# Reshaping an antibody interface against ParE

The target was the plasmid stabilization system protein ParE, and the starting binder was an antibody Fv.

ParE: MYRISITAQAQAEADAAYAWMYEHISPIFAEKWYQQLFENIETLTRHPNRCPIASESHKFPVEIRELLYGRSKHSKHRILFTVADDVVQILYVRHTARDEEES

Starting Fv: VH: EVQLQESGPSLVKPSQTLSLTCSVTGDSVTRNGWSWIRKFPGNKLEYMGYISIFGSTNYHPSLKSRISITRDTSKNQHYLQLSSVTTEDTATYYCANLQLEYWGEGTLVTVSA VL: DIVLTQSPATLSVTPGDSVSLSCRASQSVSDFLHWYQQKSHESPRLLIKYAKTLASGIPSRFSGSGSGTDFTLSINSVETEDFGMYFCQQDHQLPVTFGGGTKLEIK

In silico complex, binder last:
């Protein structure tokens, strides 16, 4: 079993995504999305190495993996994390379409 | 697996406060948002409100002056309070998670003098 | 408030029939429309989420379609265990609302 550690950056990105969905999609959708985010993060307490290595992993000093979740293009996000010893560190929570636009 | 169970009085007098407890097993009350729903005689369902994982609440506008949804992390429970009840509040009350996927068994509350 | 109007109010069928239940929203709910079954003396059971996605453990004879304002729950070859009440529910806009229900009963 792994411990979960969430960085300030990941928490800030999660909160920003929540706020955007609350305003532009629906309040209850945002609440459900936020709850599901933490449910998905919690699944990383078991077998976190099942998740594929992120394509941008080479830009980091450590190996970065990704967990995708979300139902629609407006709610699809990448949970980017690294595993060290018995800790899964959540580094970023990023919208998939926004990452692709930044080229 | 998440399991939900409502408990509280089955009979409440008009003008009193209806208080119900939802006991949660298989998950932490702070890891989920939680909802209260009631079903009136005649099969009409009303979503009463929720408490988010942040502890913030949102209530049906028709109830917002009388309703309170709270939680207690030490007991892994969340609660419904509905003040100033009338016979029109007679219903089966359900607790559920925010997604309305897991529901309690429901508890019938009758408001009668 | 978004009003969800379900039709018909009652649908009488013989096991083996295929049926469709309608839910119409007073304004667009996008795909934030969900379907529930409730049998006598039971709690509601989620069947379909986000208009079209079958919930975990639900038989494949159930399906959902539609978006915006017009939604349909379909049951291919009704089984005896399918009789009961069916509700649609929207969570696109607060307050969350339910439809008035369709009773599926044996002919």
């Amino acid at each position: 079993m792994y411990r979960i550690s969430i960085t300030a950056q990941a928490q800030a990105e999660a909160d920003a995504a929540y706020a955007w969905m609350y305003e532009h999609i629906s309040p209850i959708f945002a609440e459900k999305w936020y709850q599901q985010l933490f449910e998905n993060i919690e699944t990383l307490t078991r077998h976190p190495n099942r998740c594929p290595i992120a394509s941008e992993s080479h830009k980091f000093p450590v190996e970065i993996r990704e967990l995708l979740y979300g139902r629609s293009k407006h709610s699809k996000h990448r949970i980017l994390f690294t595993v060290a010893d018995d800790v899964v560190q959540i580094l970023y929570v990023r919208h998939t379409a926004r990452d692709e636009e930044e080229s | 697996e998440v399991q939900l169970q409502e408990s509280g009085p089955s009979l409440v007098k008009p003008s009193q406060t209806l208080s119900l407890t939802c006991s949660v097993t298989g998950d932490s009350v702070t890891r989920n948002g939680w909802s209260w729903i009631r079903k009136f005689p005649g099969n009409k369902l009303e979503y009463m409100g929720y408490i988010s994982i942040f502890g913030s609440t949102n209530y049906h506008p028709s109830l917002k002056s009388r309703i309170s949804i709270t939680r207690d992390t030490s007991k892994n429970q969340h609660y419904l309070q509905l003040s100033s009840v009338t016979t029109e509040d007679t219903a089966t009350y359900y607790c559920a998670n925010l997604q309305l996927e897991y529901w309690g068994e429901g508890t019938l509350v009758t408001v009668s003098a | 408030d978004i009003v969800l109007t379900q039709s018909p109010a009652t649908l009488s069928v013989t096991p083996g029939d295929s049926v469709s239940l309608s839910c119409r929203a007073s304004q667009s709910v996008s795909d934030f429309l969900h379907w529930y079954q409730q049998k006598s003396h039971e709690s509601p059971r989620l069947l379909i989420k986000y208009a079209k996605t079958l919930a975990s453990g639900i038989p494949s004879r159930f399906s959902g379609s539609g978006s915006g304002t017009d939604f349909t729950l379909s049951i291919n070859s009704v089984e005896t265990e399918d009789f009961g009440m069916y509700f649609c529910q929207q969570d696109h806009q607060l307050p969350v609302t339910f439809g008035g229900g369709t009773k599926l009963e044996i002919k």

Numbering runs sequentially along each chain. Binder residues carry a VH or VL label, and unlabelled residues belong to ParE. None of these designs was made or tested, so every structure and binding effect is a prediction.

The Fv sat on a mostly helical stretch of ParE. VL Phe32 lay against Ile25 and Phe29, VL Leu94 against Pro27, and VL Asp91 by Ser26 and Ile28. VH Tyr50 and VH Leu98 flanked Ile28 and Glu31, while VH Gln99 met Lys32. Further along, VH Asn32, VH Ile53 and VH Phe54 covered Tyr34 and Gln35 between them.

Each step was compared with the reference, the best design up to that point.

## 1. VH I53W + VL Y50V + VL D91P

Computed binding went down with these three swaps, and they were dropped. VH Ile53 had packed against Tyr34 and Gln35, VL Tyr50 had grazed Lys32, and VL Asp91 had made a backbone hydrogen bond with Ser26. The variant had no reliable pose. A bulky tryptophan or a backbone-constraining proline could be responsible, but their effects cannot be separated.

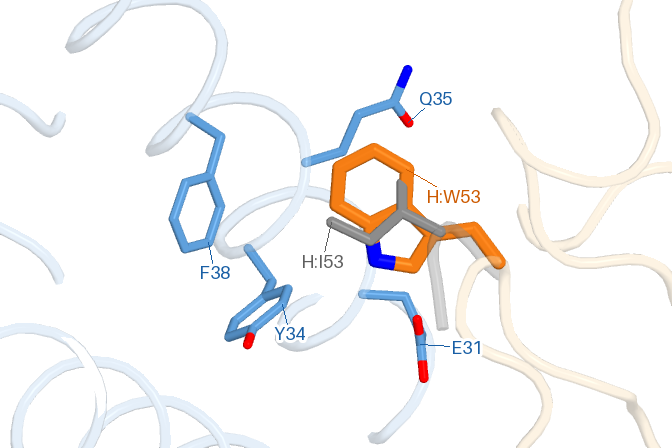
VH I53W near Glu31, Tyr34 and Gln35, with the old side chain gray, the new one orange and ParE residues blue. Each close-up shows one of several predicted models, with close polar atoms joined by dashes; some don't hold up in repeat predictions, and the text doesn't count them.

## 2. VH S52L

VH S52L was predicted to be deleterious and was not kept. The serine in CDR-H2 had only brushed Glu31, and the leucine variant could not be placed with confidence. A larger, greasy side chain may fit poorly beside that carboxylate.

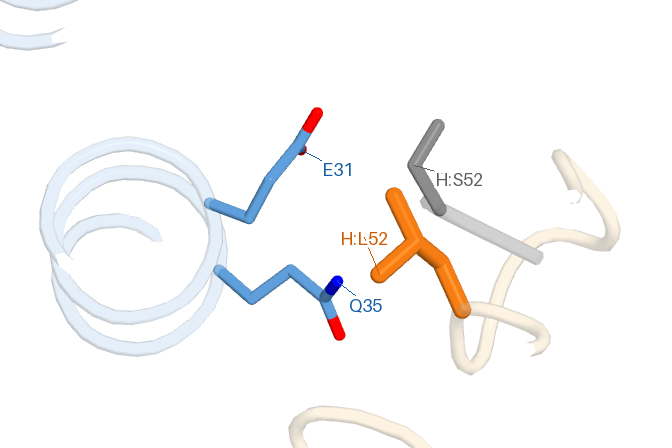
VH S52L beside Glu31 and Gln35.

## 3. VH L98D + VL L94Y

This pair made the Fv less likely to bind, by the model, so the reference stood. VH Leu98 had rested on Ile28 and Glu31, and VL Leu94 on Pro27. No dependable pose emerged. Aspartate might be repelled by Glu31, and tyrosine might be too large beside Pro27.

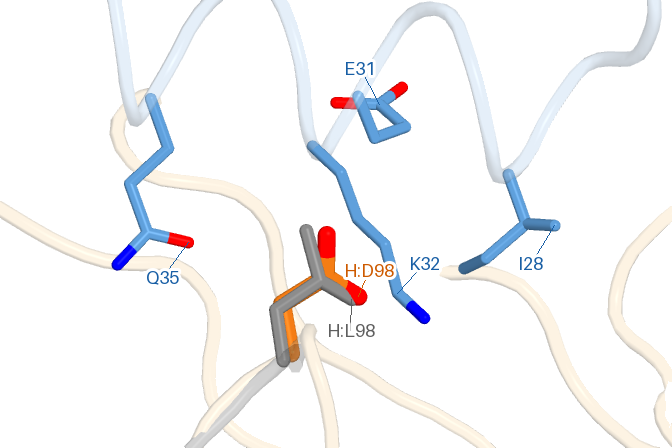
VH L98D laid onto the earlier pose, near Ile28, Glu31 and Lys32.

## 4. VH Y50P

Predicted binding was weaker with VH Y50P, which was discarded. The tyrosine had covered Ile28 and Glu31, and without it the pose became uncertain. Proline offers much less surface and could also distort the strand leading into CDR-H2.

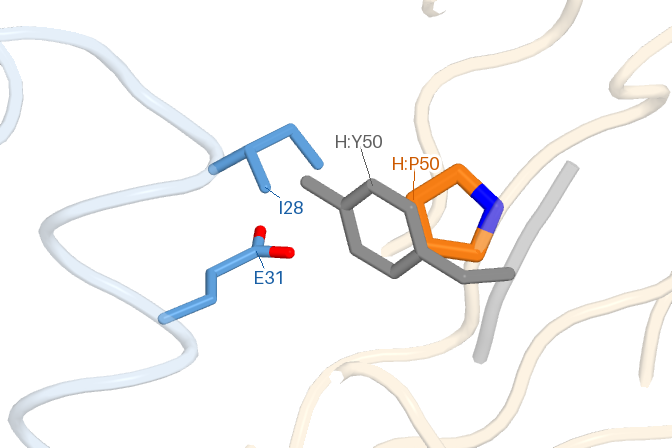
VH Y50P next to Ile28 and Glu31.

## 5. VH F54S + VL D31N + VL V96K

Together these swaps were expected to hurt, and none was retained. VH Phe54 had leaned on Tyr34, VL Val96 had lightly touched Ile28, and VL Asp31 had no consistent contact. With no trustworthy pose, lost packing at Tyr34 and a charge near hydrophobic Ile28 both remained possible causes.

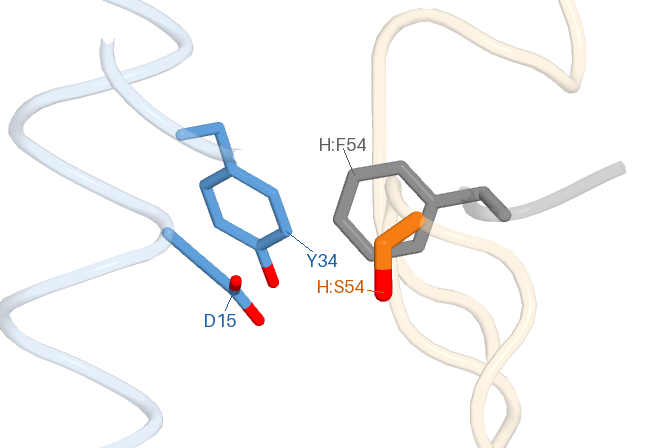
VH F54S with Asp15 and Tyr34.

## 6. VH L98Y

VH L98Y lowered computed binding, leaving the starting design as the reference. The leucine's packing on Ile28 and Glu31 gave way to an unsettled pose. This CDR-H3 position probably lacks room for an aromatic ring.

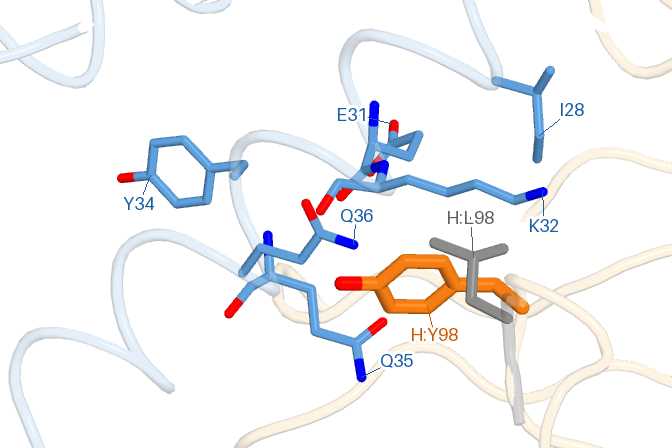
VH L98Y overlaid on the earlier pose, among Ile28, Glu31, Lys32 and Gln35.

## 7. VH Y50G

By the model, VH Y50G was less likely to bind, and it was set aside. Glycine removed the entire side chain that had covered Ile28 and Glu31, and no convincing pose remained. As with proline, the missing ring was a likely cause.

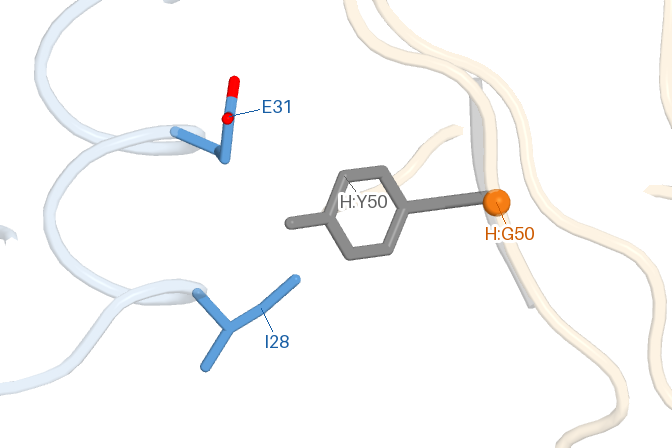
VH Y50G placed on the earlier pose beside Ile28 and Glu31.

## 8. VH G33N

Computed binding went up with VH G33N, which became the reference. The glycine in CDR-H1 had scarcely reached Gln35. Asparagine hydrogen-bonded to both Gln35 and the backbone of Glu31, and VL Leu94 gained packing on Ile28. A short amide can donate and accept hydrogen bonds, which seems to suit this polar part of the helix.

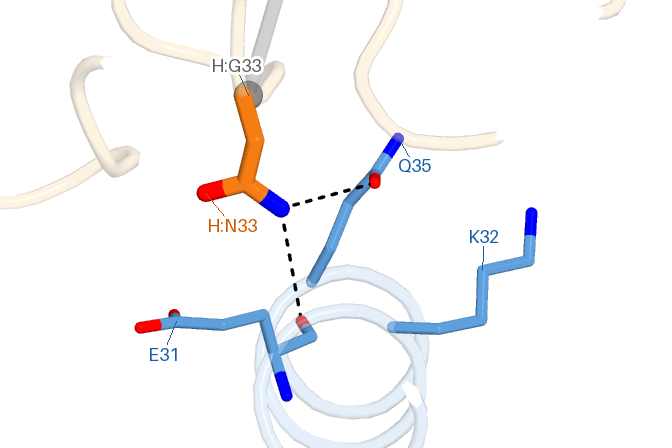
VH G33N alongside Glu31, Lys32 and Gln35.

## 9. VH L98N + VL H92L + VL L94F

Predicted binding was far weaker for this trio, which was rejected. VH Leu98 had packed on Ile28 and Glu31, VL Leu94 on Pro27 and Ile28, and VL His92 had skimmed Ile25, Ser26 and Pro27. The variant lacked a reliable pose. Both leucines bordering Ile28 changed at once, so no single swap could be blamed.

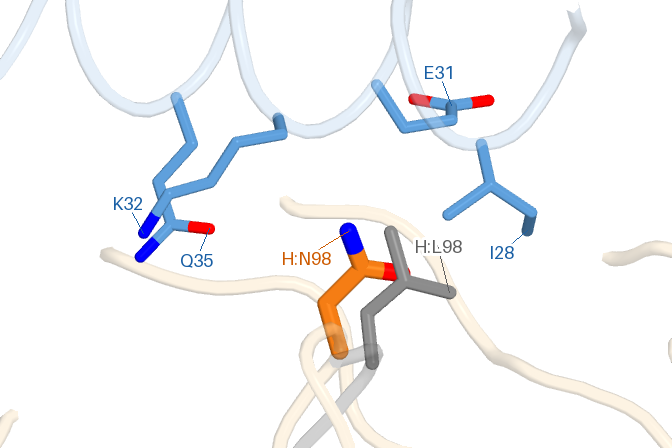
VH L98N superimposed on the earlier pose, near Ile28, Glu31 and Lys32.

## 10. VH Y50N

VH Y50N was predicted to be strongly deleterious and went no further. In this reference, the tyrosine hydrogen-bonded to Glu31 as well as packing on it and Ile28. The asparagine variant could not be positioned confidently. Although polar, asparagine is probably too short to do both jobs.

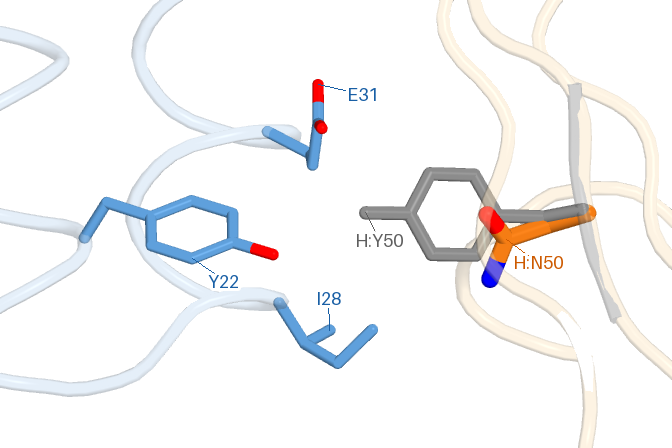
VH Y50N set onto the earlier pose, with Tyr22, Ile28 and Glu31.

## 11. VH F54K + VH Q99W

These two swaps were expected to help, and both entered the reference. VH Phe54 had packed on Tyr34 and Phe38, whereas lysine held only Tyr34, presumably through its long hydrocarbon stem. VH Trp99 kept the glutamine's contact with Lys32 and also reached Gln35.

VH Asn32 and VH Asn33 added contacts with Gln35, though VH Asp27 came close to the like-charged Glu39. Broader coverage of Gln35 may explain the gain, but neither swap was tested alone.

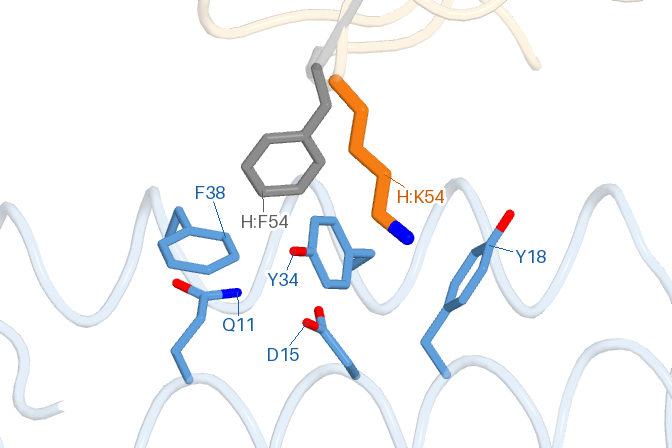
VH F54K among Asp15, Tyr18, Tyr34 and Phe38.

## 12. VL L94F

Computed binding fell sharply with VL L94F, so the leucine stayed. It had packed against Pro27 and Ile28, which phenylalanine only grazed. VH Lys54 gained a salt bridge with Asp15, and VH Asp27 no longer sat near Glu39, but these changes did not compensate. A flat, rigid ring apparently fits here less well than a branched side chain.

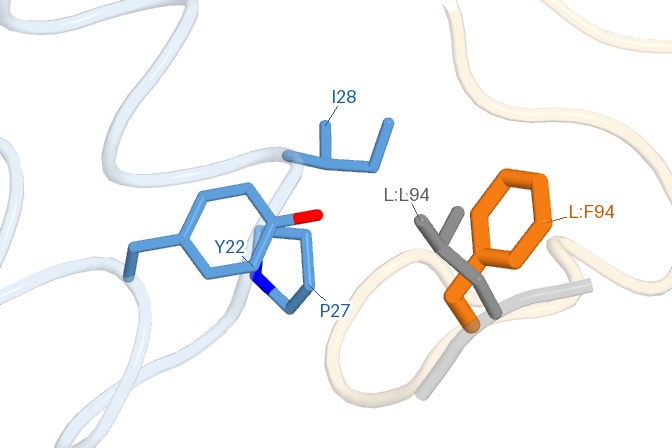
VL L94F near Tyr22, Pro27 and Ile28.

## 13. VH W99D

Predicted binding was stronger with VH W99D, and it was carried forward. Tryptophan had packed on Lys32 and Gln35, while aspartate kept the Lys32 contact and added a salt bridge to it. VH Glu101 also paired with Lys32, VH Leu98 packed against it, and VL Tyr50 hydrogen-bonded to Arg71.

The unfavorable approach of VH Asp27 to Glu39 disappeared, as did two hydrogen bonds from CDR-H1 to Gln35. Matching the lysine's charge seemed worth more than aromatic bulk.

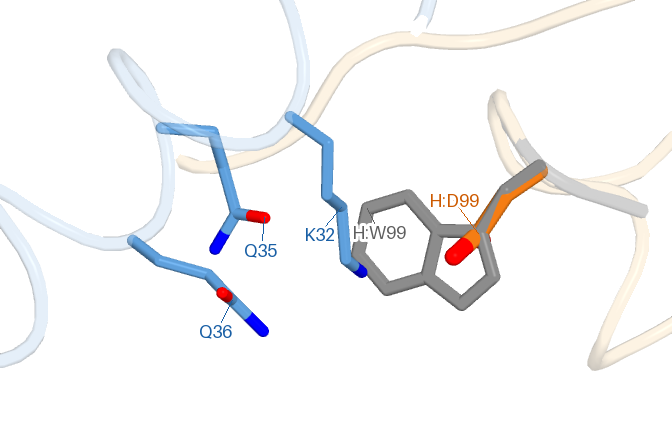
VH W99D beside Lys32, Gln35 and Gln36.

## 14. VL H92K

VL H92K made the design more likely to bind, by the model, and joined the reference. The histidine in CDR-L3 had made only glancing contact with Ile25, Ser26 and Pro27. Lysine formed a hydrogen bond to the backbone of Ile25. Its length and flexibility probably let it reach a carbonyl near the helix end.

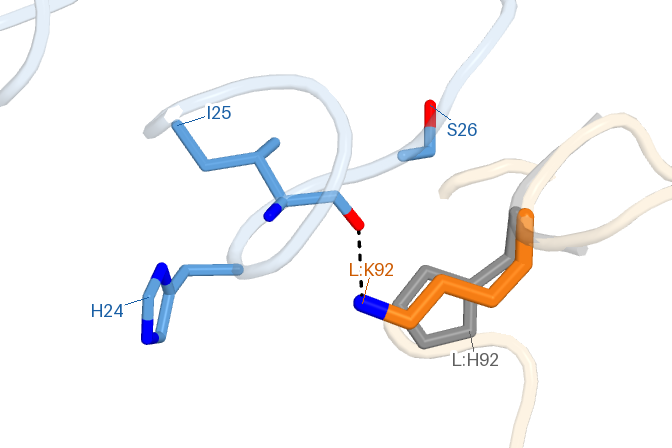
VL H92K next to His24, Ile25 and Ser26.

## 15. VL L94F

On the updated reference, VL L94F was again expected to hurt and was left out. Leucine's packing on Pro27 and Ile28 shrank to a faint touch on Pro27. Hydrogen bonds appeared from VH Asn32 and VH Asn33 to Gln35, and from VH Asn58 to Tyr22. They apparently could not offset the lost hydrophobic fit.

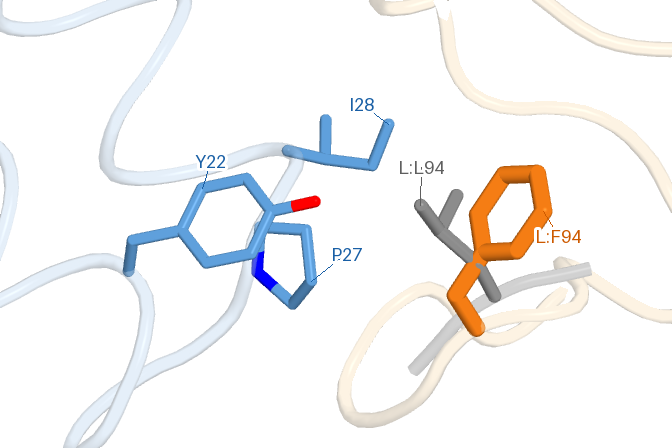
VL L94F with Tyr22, Pro27 and Ile28.

## 16. VH N32R + VH L98A + VL F32Y

This combination was predicted to be beneficial and became the reference. VH Arg32 packed on Gln35 as the asparagine had, and VL Tyr32 preserved the ring contacts with Ile25 and Phe29. VH Ala98 gave up leucine's packing on Ile28, Glu31 and Lys32, retaining just a light touch on Ile28.

Meanwhile, VH Asn33 gained packing on Glu31 and two hydrogen bonds with Gln35. The smaller alanine may have let it settle closer, but the credit cannot be assigned to one swap.

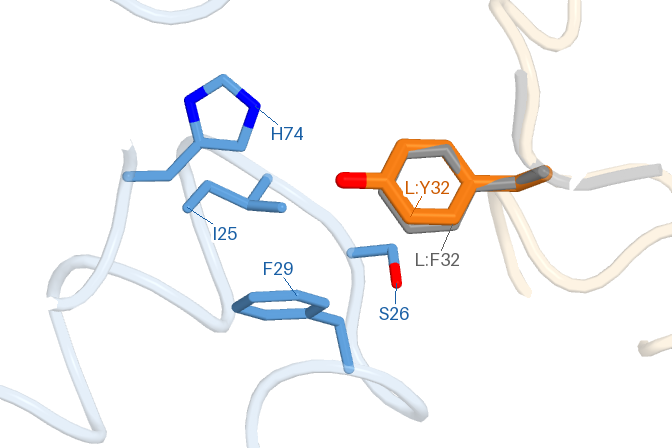
VL F32Y near Ile25, Ser26 and Phe29.

## 17. VH R32Q + VH Y50R + VL D91L

Computed binding dropped steeply with these swaps, and the reference was unchanged. They replaced the residue packing on Gln35, the tyrosine holding Ile28 and Glu31, and the aspartate bordering Ser26 and Ile28. No credible pose resulted. Losing VH Tyr50 is a plausible cause given the earlier steps, though the other swaps may have contributed.

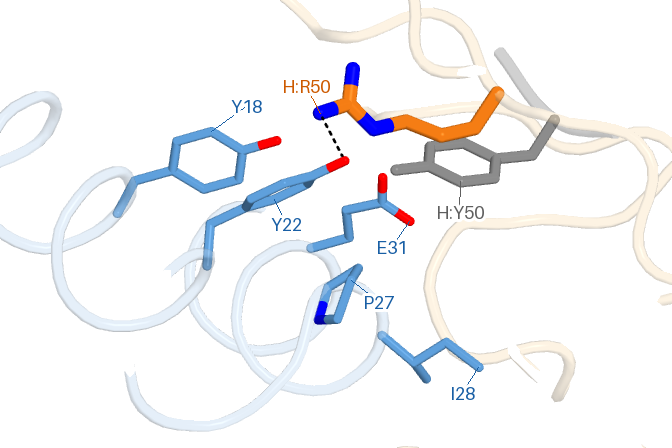
VH Y50R laid onto the earlier pose, near Tyr22, Ile28 and Glu31.

## What ParE wants from a binder

The best design came from step 16, with a confidently modelled interface and much stronger predicted binding than the start. It carried VH N32R + G33N + F54K + L98A + Q99D and VL F32Y + H92K.

Final Fv: VH: EVQLQESGPSLVKPSQTLSLTCSVTGDSVTRRNWSWIRKFPGNKLEYMGYISIKGSTNYHPSLKSRISITRDTSKNQHYLQLSSVTTEDTATYYCANADLEYWGEGTLVTVSA VL: DIVLTQSPATLSVTPGDSVSLSCRASQSVSDYLHWYQQKSHESPRLLIKYAKTLASGIPSRFSGSGSGTDFTLSINSVETEDFGMYFCQQDKQLPVTFGGGTKLEIK

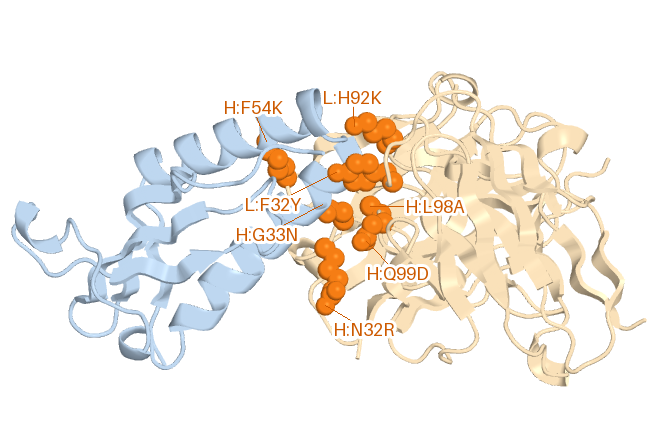
The final complex, with ParE pale blue, the Fv pale orange and side chains that differ from the start as orange spheres.

The predictions favor a well-fitted hydrophobic cover from Ile25 to Phe29: an aromatic ring at VL 32, leucine at VL 94 and tyrosine at VH 50, whose hydroxyl can also bond to Glu31. VL Asp91 and VL Val96 complete the packing around Ile28, although neither was varied alone.

Around that patch, they favor specific polar partners. These are asparagine at VH 33 for Glu31 and Gln35, acids at VH 99 and VH 101 for Lys32, and lysine at VL 92 for the Ile25 backbone. VH Arg32, VH Ile53 and VH Lys54 supply packing across Gln35, Tyr34 and Tyr18.

The predictions argue against replacing VH Tyr50, putting an aromatic ring at VL 94 or putting leucine at VH 52. At VH 98, alanine and leucine were accommodated, while tyrosine was not, and aspartate and asparagine appeared only in combinations with weaker predicted binding.